User: The target is flavodoxin/nitric oxide synthase from Methanolacinia.

Target sequence: MKSLIVYHSETGNTRRVAEYIHEKTDSDIIELNPEKKYSRIGMYTSGIKRALMQQGDEIGISNIDLSNYDIVIIGTPVWGGHPTPVVNAGLGIIKEAKGKKAVAFATYRGSEGETLNILRKRLEDAGMNVLGAYGFSEKETEDSGKIDEMIKEAGL

Starting nanobody, numbered sequentially: QVQLQESGGGLVQPGGSLRLSCAASGSLSGNYIMGWYRQDPGKGRELVALIDDDGDTNYAGSVKGRFTISRDNAKNTVYLEMSSLKPEDTAVYYCNALLYWGLSDFREFWGQGTQVTVSS

Computed backbone of the complex, before any changes:
């Protein structure tokens, strides 16, 4: 099974989970980054509002082509109970997604809110078969057992 | 401590119009976003429209151009003007309010839902 990991991370929690999956499964991996680097103040002000409004930020790539993949794994930190604007933009540039498998995960400190529901809906709207959506608290991002269960349920 | 009350749902013919209202009561001040979601039985809840405290909006692609969200901050009420209704707009519509203070500090409130049925 050919798999692609696509994620955004600002503080490293989401990156830690994504890199573990990458090393464990030998999946390809793409980190999404905002075109304009976030300041800490910007994240807590305009950035969270854009996440809550489910808006996308400019990212440095224009295409995520799934033609050569059977499954995509989408990872986001939770901003105000929502995916980040970077992930919102990334979801909008996925191509050749119809009929492919997807798994979503989110990393959070307080509450995951609607993040997993939003990710599942966006992936399903792209015609994908979402196998699961998983939340990881900050401590759980270091829990290889929980990550391994997500990997197993994804068939990797 | 925020309560949301939807009204305005009902049965309408294809091509018809409805106006949903959502009145918020309780302590609703500061930074908050309000909006509408909808849900068919057996499906996940989907975004319809959002409006922030500055009046900026975001719409699901399936309703853009047909639905208009607005708010009256003095009354803590949002409205969804729905026109050119289609059978696929049939759903329970939920009002949502999201109060936030930081990336991890937020509170989310939901109404009880109002049924919209578009059928000939």
């Amino acid at each position: 099974m050919k798999s692609l990991i696509v994620y955004h991370s600002e503080t490293g929690n989401t990156r830690r989970v994504a890199e573990y999956i990458h090393e464990k499964t030998d999946s390809d991996i793409i980190e999404l980054n905002p075109e304009k680097k976030y300041s800490r103040i910007g994240m807590y002000t305009s950035g969270i509002k854009r996440a809550l409004m489910q808006q996308g930020d400019e990212i440095g790539i224009s295409n995520i082509d799934l033609s050569n993949y059977d499954i995509v794994i989408i990872g986001t930190p939770v901003w105000g109970g929502h995916p980040t604007p970077v992930v919102n933009a990334g979801l909008g540039i996925i191509k050749e997604a119809k009929g492919k498998k997807a798994v979503a995960f989110a990393t959070y400190r307080g509450s995951e809110g609607e993040t997993l529901n939003i990710l599942r809906k966006r992936l399903e709207d792209a015609g994908m078969n979402v196998l699961g959506a998983y939340g990881f608290s900050e401590k759980e991002t270091e829990d290889s057992g929980k990550i391994d269960e997500m990997i197993k349920e994804a068939g990797l | 401590q925020v309560q949301l009350q939807e009204s305005g749902g009902g049965l309408v013919q294809p091509g018809g119009s409805l106006r949903l209202s959502c009145a918020a009561s309780g302590s609703l001040s500061g930074n908050y976003i309000m909006g509408w979601y909808r849900q068919d039985p057996g499906k996940g809840r989907e975004l319809v429209a959002l409006i922030d405290d500055d009046g900026d909006t975001n719409y699901a692609g399936s309703v853009k151009g047909r639905f208009t969200i607005s708010r009256d901050n003095a009354k803590n009420t949002v409205y969804l003007e729905m026109s050119s209704l289609k059978p696929e707009d049939t759903a329970v519509y939920y009002c949502n309010a999201l109060l936030y203070w930081g990336l991890s500090d937020f509170r989310e409130f939901w109404g009880q839902g109002t049924q919209v049925t578009v059928s000939s």

Expert: All structures and effects on binding here are a model's predictions, plausible perhaps, but not measured.

User: The binder's L50, in CDR2, packs against the target's M53 and Q54. Would swapping the starting design for the L50S variant improve predicted binding?

Expert: No, a large setback, with no reliable pose. Small, polar serine probably cannot replace leucine's hydrophobic contact.

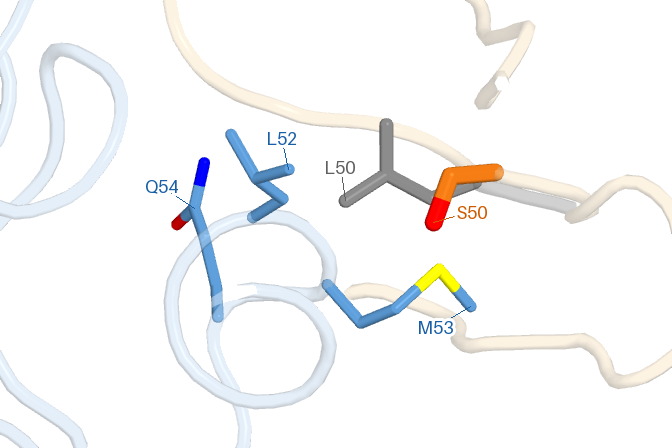
L50S near the target's L52, M53 and Q54, with the old side chain gray, the new one orange and target residues blue, as in every close-up. Each close-up shows one of several predicted models, with close polar atoms joined by dashes; the text counts only contacts that most of the models share.

User: Does L50D, at that same contact, favour predicted binding or disfavour it?

Expert: Strongly disfavours it, again leaving the pose uncertain. Burying a charge against methionine is likely costly.

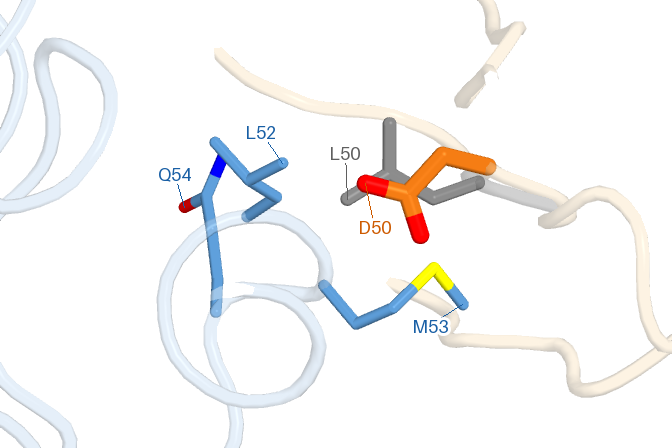
L50D overlaid on the earlier pose, near the target's L52, M53 and Q54.

User: The binder's E108, in CDR3, lies near the target's E114. Is predicted binding lower or higher after E108Q?

Expert: Higher, so this variant becomes the template for further mutations. Q108 has no lasting contact, suggesting that the benefit is relief from charge repulsion. The pose shifts, moving the binder's I33 from the target's L52 and M53 to I48 and K49.

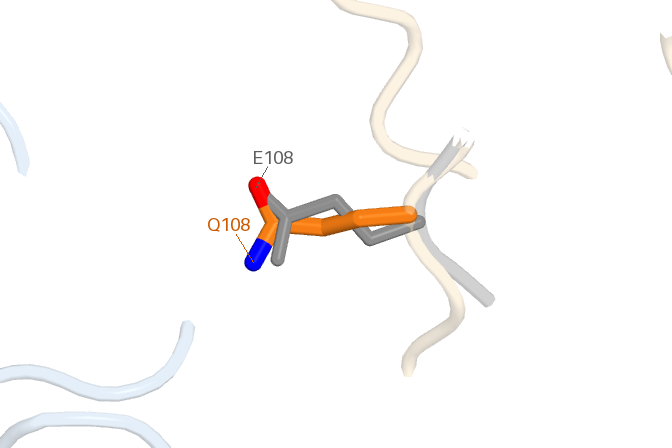
E108Q, with the previous binder overlaid on the variant's pose and no target residue near enough to draw.

User: In CDR3, L98 packs against the target's L52. Does L98V strengthen or weaken the modelled complex?

Expert: Weakens it greatly. Valine seems too short to hold the contact, and the binder's L103 and S104 lose hydrogen bonds to the target's backbone.

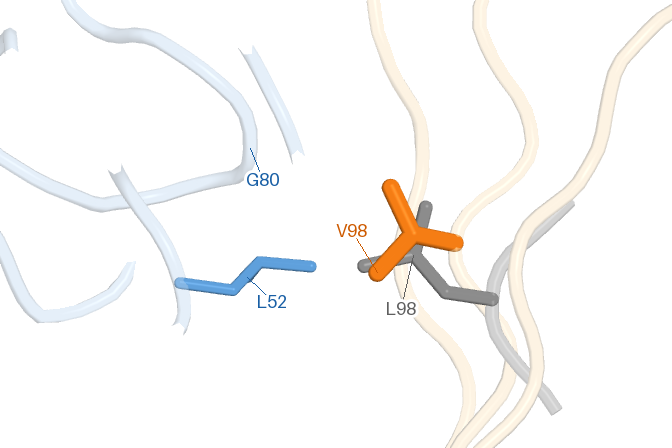
L98V with the target's L52 and G80.

User: CDR3's L103 touches the target's M43, Y44, I48 and W79, and its backbone hydrogen-bonds to G80. Is the L103F variant predicted to bind worse?

Expert: No, better, and it becomes the template. F103 keeps the backbone bond and trades the target's I48 for Y38 and G47. Its ring probably fills this aromatic-lined pocket more fully.

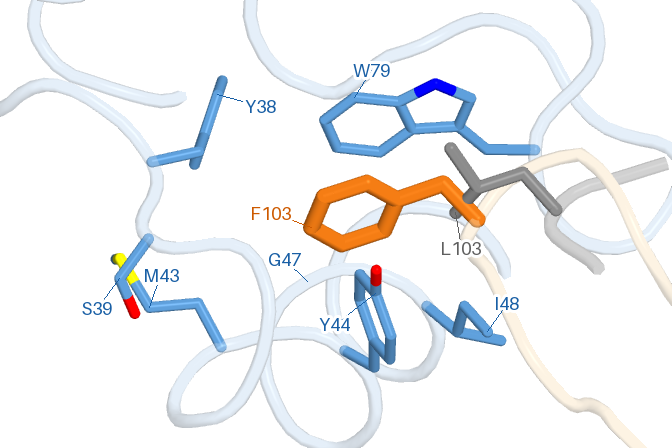
L103F among the target's Y38, M43, Y44, G47, I48 and W79.

User: The binder's L50 now touches the target's K49, L52 and M53, while L98 touches I48, L52 and G80. Explain briefly how L50P+L98I changes predicted binding.

Expert: It leaves binding about as is, so the template stays. In a shifted pose, P50 keeps only M53 and I98 only L52. New contacts from the binder's framework Y37 to the target's H82 and E114 may compensate.

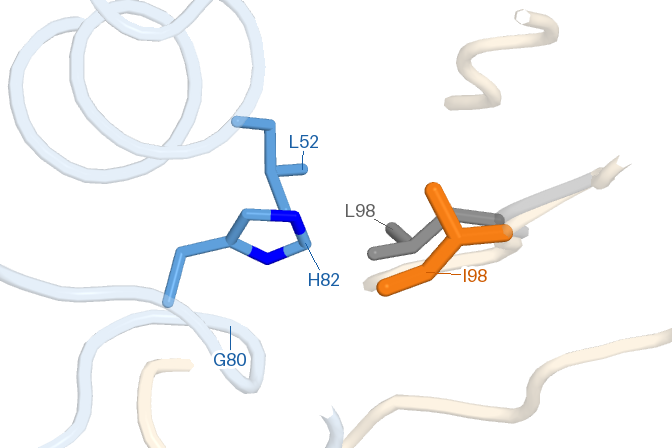
L98I near the target's L52, G80 and H82, with the previous binder overlaid on the variant's pose.

User: CDR1's I33 touches the target's I48 and K49, while CDR2's D53 has no stable contact. Would swapping the template for I33F+D53S improve predicted binding?

Expert: Yes, an improvement, and both mutations carry forward. F33 adds the target's T45 and L52, while S53 remains unengaged. Broader coverage of the helix is a plausible reason, though the two mutations' effects aren't separated.

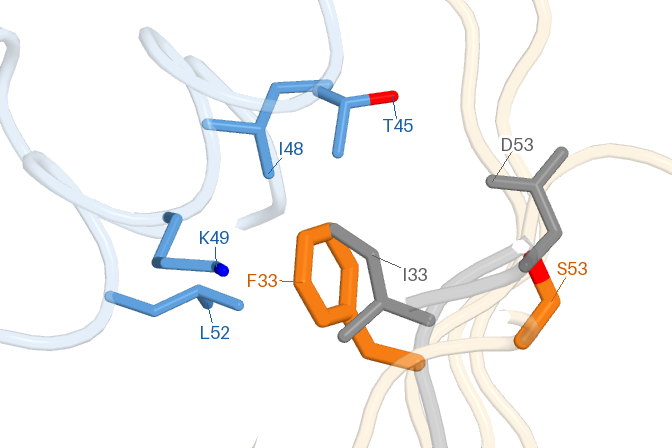
I33F+D53S with the target's T45, I48, K49 and L52.

User: CDR2's Y59 grazes the target's M53. CDR3's S104 hydrogen-bonds to the target's V78 backbone and touches R109. Does Y59F+S104N favour predicted binding or disfavour it?

Expert: Disfavours it. F59 still grazes M53, but N104 only brushes its neighbours, and the binder's D105 loses its packing against R109. The missing V78 bond may contribute, though either mutation could be responsible.

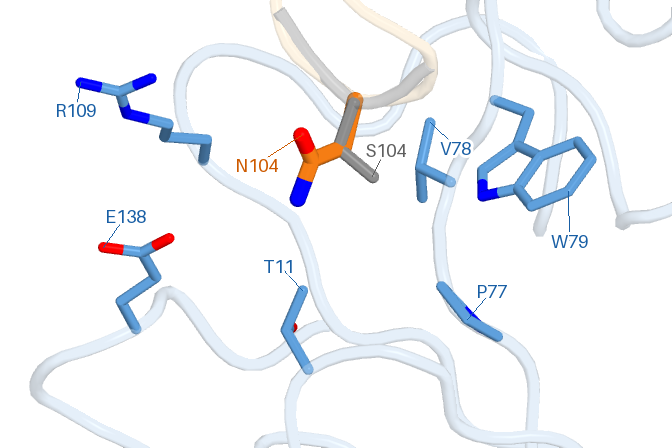
S104N near the target's T11, V78, W79, R109 and E138.

User: The binder's F103 sits in its aromatic pocket, with S104 bonded to the target's V78. Is predicted binding lower or higher after F103M+S104Y?

Expert: Much lower. M103 loses the target's Y38, G47 and the G80 bond. Y104 touches T11, P77 and R109 but lacks the V78 bond. Together they may unseat the loop.

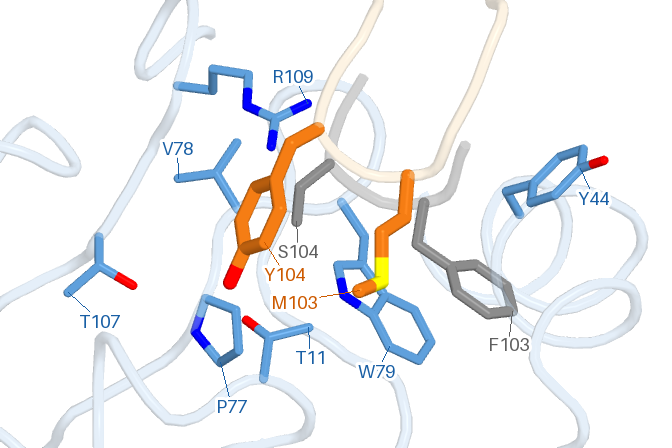
F103M+S104Y near the target's T11, Y44, P77, W79 and R109.

User: The binder's F33 covers the target's T45, I48, K49 and L52. CDR3's Y100 packs against Y44, T45 and I48 and hydrogen-bonds to T45. Does F33Y+Y100V strengthen or weaken the modelled complex?

Expert: Weakens it severely, and no dependable pose emerges. Valine lacks tyrosine's reach and hydroxyl, while Y33 may push a polar group against the helix. Either could matter.

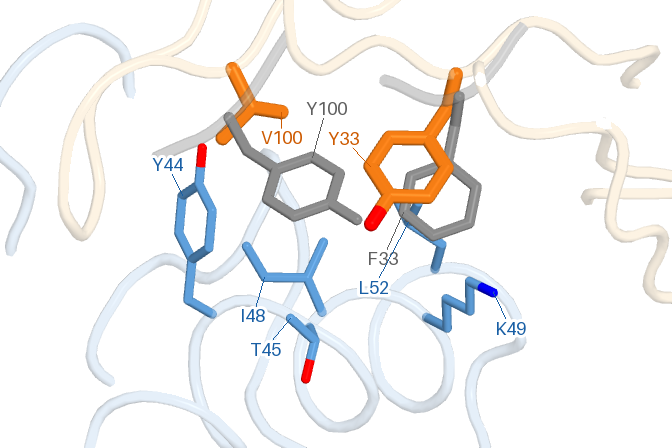
F33Y+Y100V with the target's Y44, T45, I48, K49 and L52.

User: CDR3's D105 packs against the target's R109 and forms a salt bridge with it. Is the D105V variant predicted to bind worse?

Expert: Yes, worse. Valine still touches R109, so losing the charge pair is the likely cause.

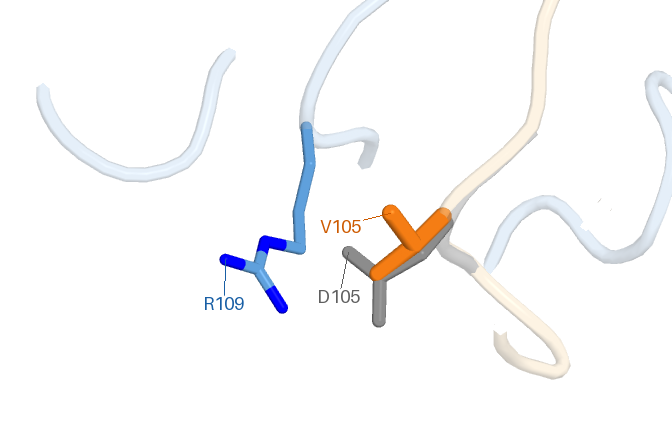
D105V beside the target's R109.

User: The binder's F103 touches the target's Y38, M43, Y44, G47 and W79. Explain briefly how F103M alone changes predicted binding.

Expert: It erodes binding. Methionine keeps the G80 backbone bond and every neighbour except Y38. Like leucine, it misses that ring, suggesting an aromatic side chain fits better.

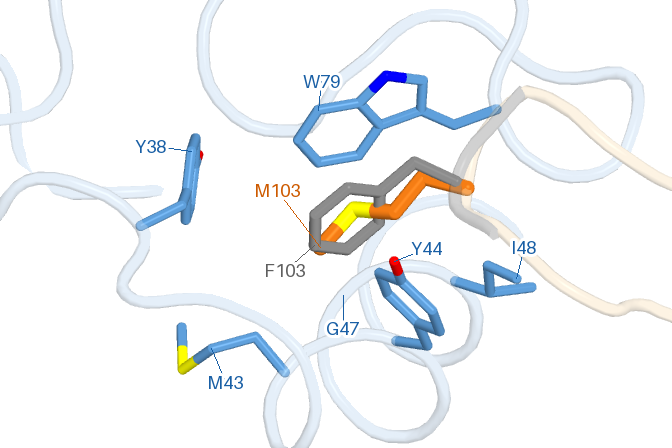
F103M among the target's Y38, M43, Y44, G47 and W79.

User: The binder's F33 lies along the target's helix, from T45 to L52. Would swapping the template for F33K improve predicted binding?

Expert: No, a major setback, with no convincing pose. Lysine probably suits neither the hydrophobic I48 and L52 nor the positive K49.

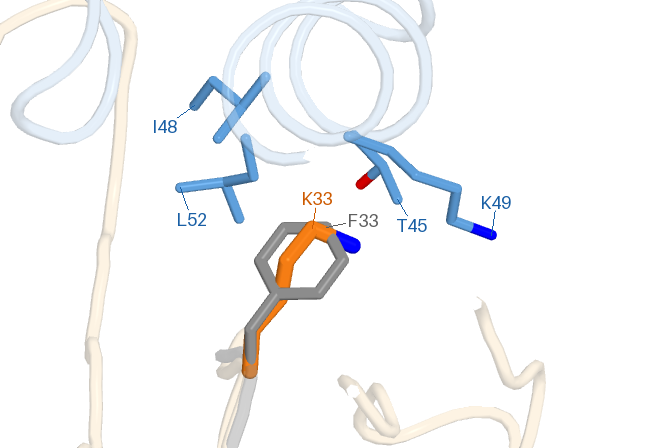
F33K overlaid on the earlier pose, near the target's T45, I48, K49 and L52.

User: The binder's S104 bonds to the target's V78 and touches R109. Does S104K favour predicted binding or disfavour it?

Expert: Neither, it seems, so serine stays. K104 gains a hydrogen bond to the target's T11 and a salt bridge with E138. These may offset the lost V78 bond and repulsion from R109.

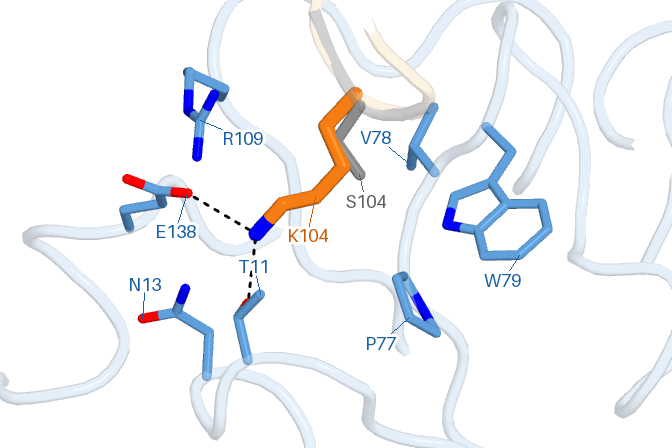
S104K near the target's T11, V78, R109 and E138.

User: The binder's F33 rests on the target's helix and F103 in the aromatic pocket. Is predicted binding lower or higher after restoring the original residues with F33I+F103L?

Expert: Much lower. I33 loses the target's T45, and L103 trades Y38 and G47 for I48. The smaller side chains probably cover these surfaces less well.

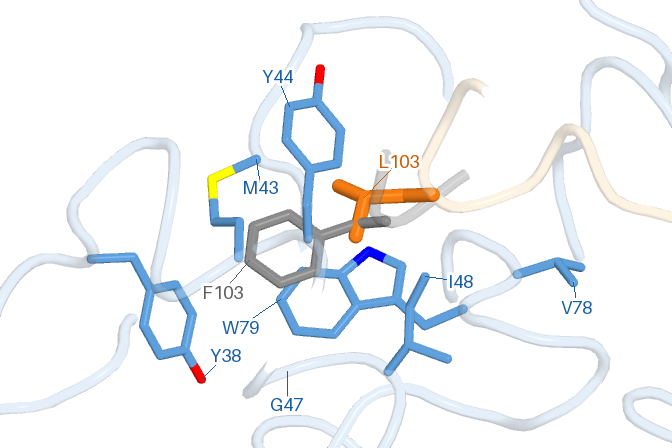
F103L among the target's Y38, M43, Y44, G47, I48 and W79.

User: CDR2's N58 touches the target's K49 and M53, and F103 occupies the pocket. Does N58L+F103Y strengthen or weaken the modelled complex?

Expert: Does neither, so the template stays. L58 adds the target's L52. Y103 keeps Y38, Y44, W79 and the G80 bond, and hydrogen-bonds to M43's backbone. The binder's F33 loses T45, so gains and losses may cancel.

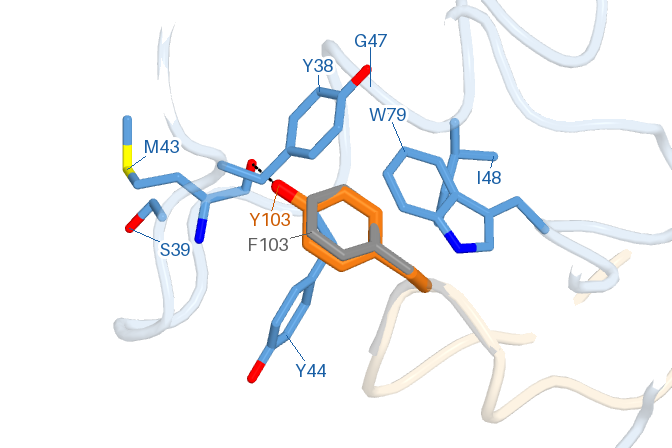
F103Y among the target's Y38, M43, Y44 and W79.

User: In the current template, L98 packs only against the target's G80. Is the L98V variant predicted to bind worse here?

Expert: Yes, worse. V98 only skims G80, again suggesting that valine is too short.

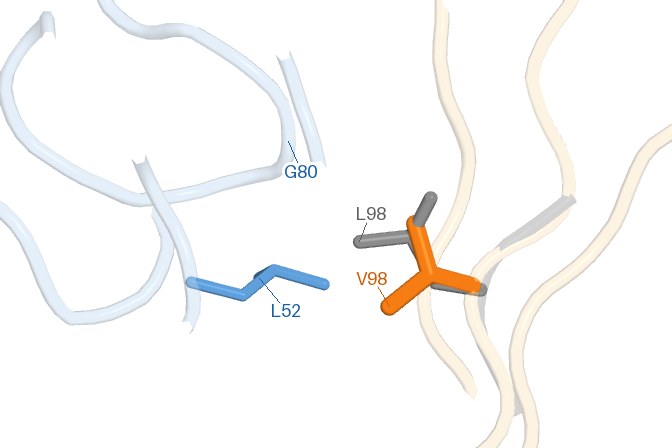
L98V with the target's L52 and G80.

User: Which design is best overall, and what does this target want?

Expert: The best carries I33F+D53S+L103F+E108Q. It has a confidently modelled interface and is predicted to bind far better than the starting design.

Final sequence: QVQLQESGGGLVQPGGSLRLSCAASGSLSGNYFMGWYRQDPGKGRELVALIDSDGDTNYAGSVKGRFTISRDNAKNTVYLEMSSLKPEDTAVYYCNALLYWGFSDFRQFWGQGTQVTVSS

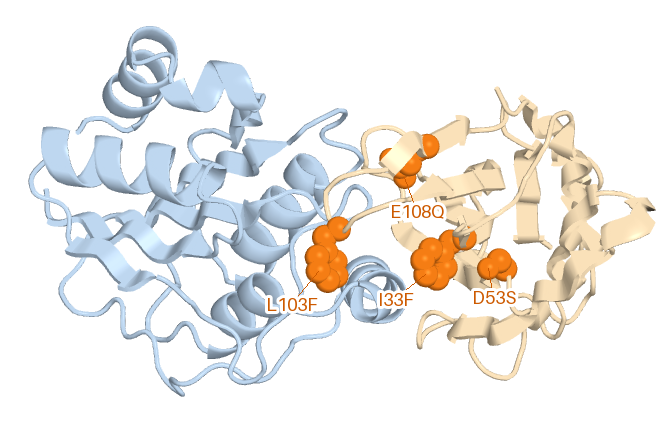
The final complex, with the target pale blue, the binder pale orange and side chains that differ from the start as orange spheres.

The predictions favour aromatic side chains on the binder: F33 and Y100 against the target's helix from Y44 to L52, and phenylalanine, or perhaps tyrosine, at 103 among the target's Y38, Y44 and W79. They also favour a nonpolar residue at binder position 50, leucine's reach at 98, and an acid at 105 facing the target's R109. Binder position 104 does best with polar bonds, from either serine or lysine, and 108 with neutral glutamine.

On the binder, the predictions argue against serine or aspartate at 50, lysine at 33, valine at 98 or 105, leucine or methionine at 103, and glutamate at 108 near the target's E114.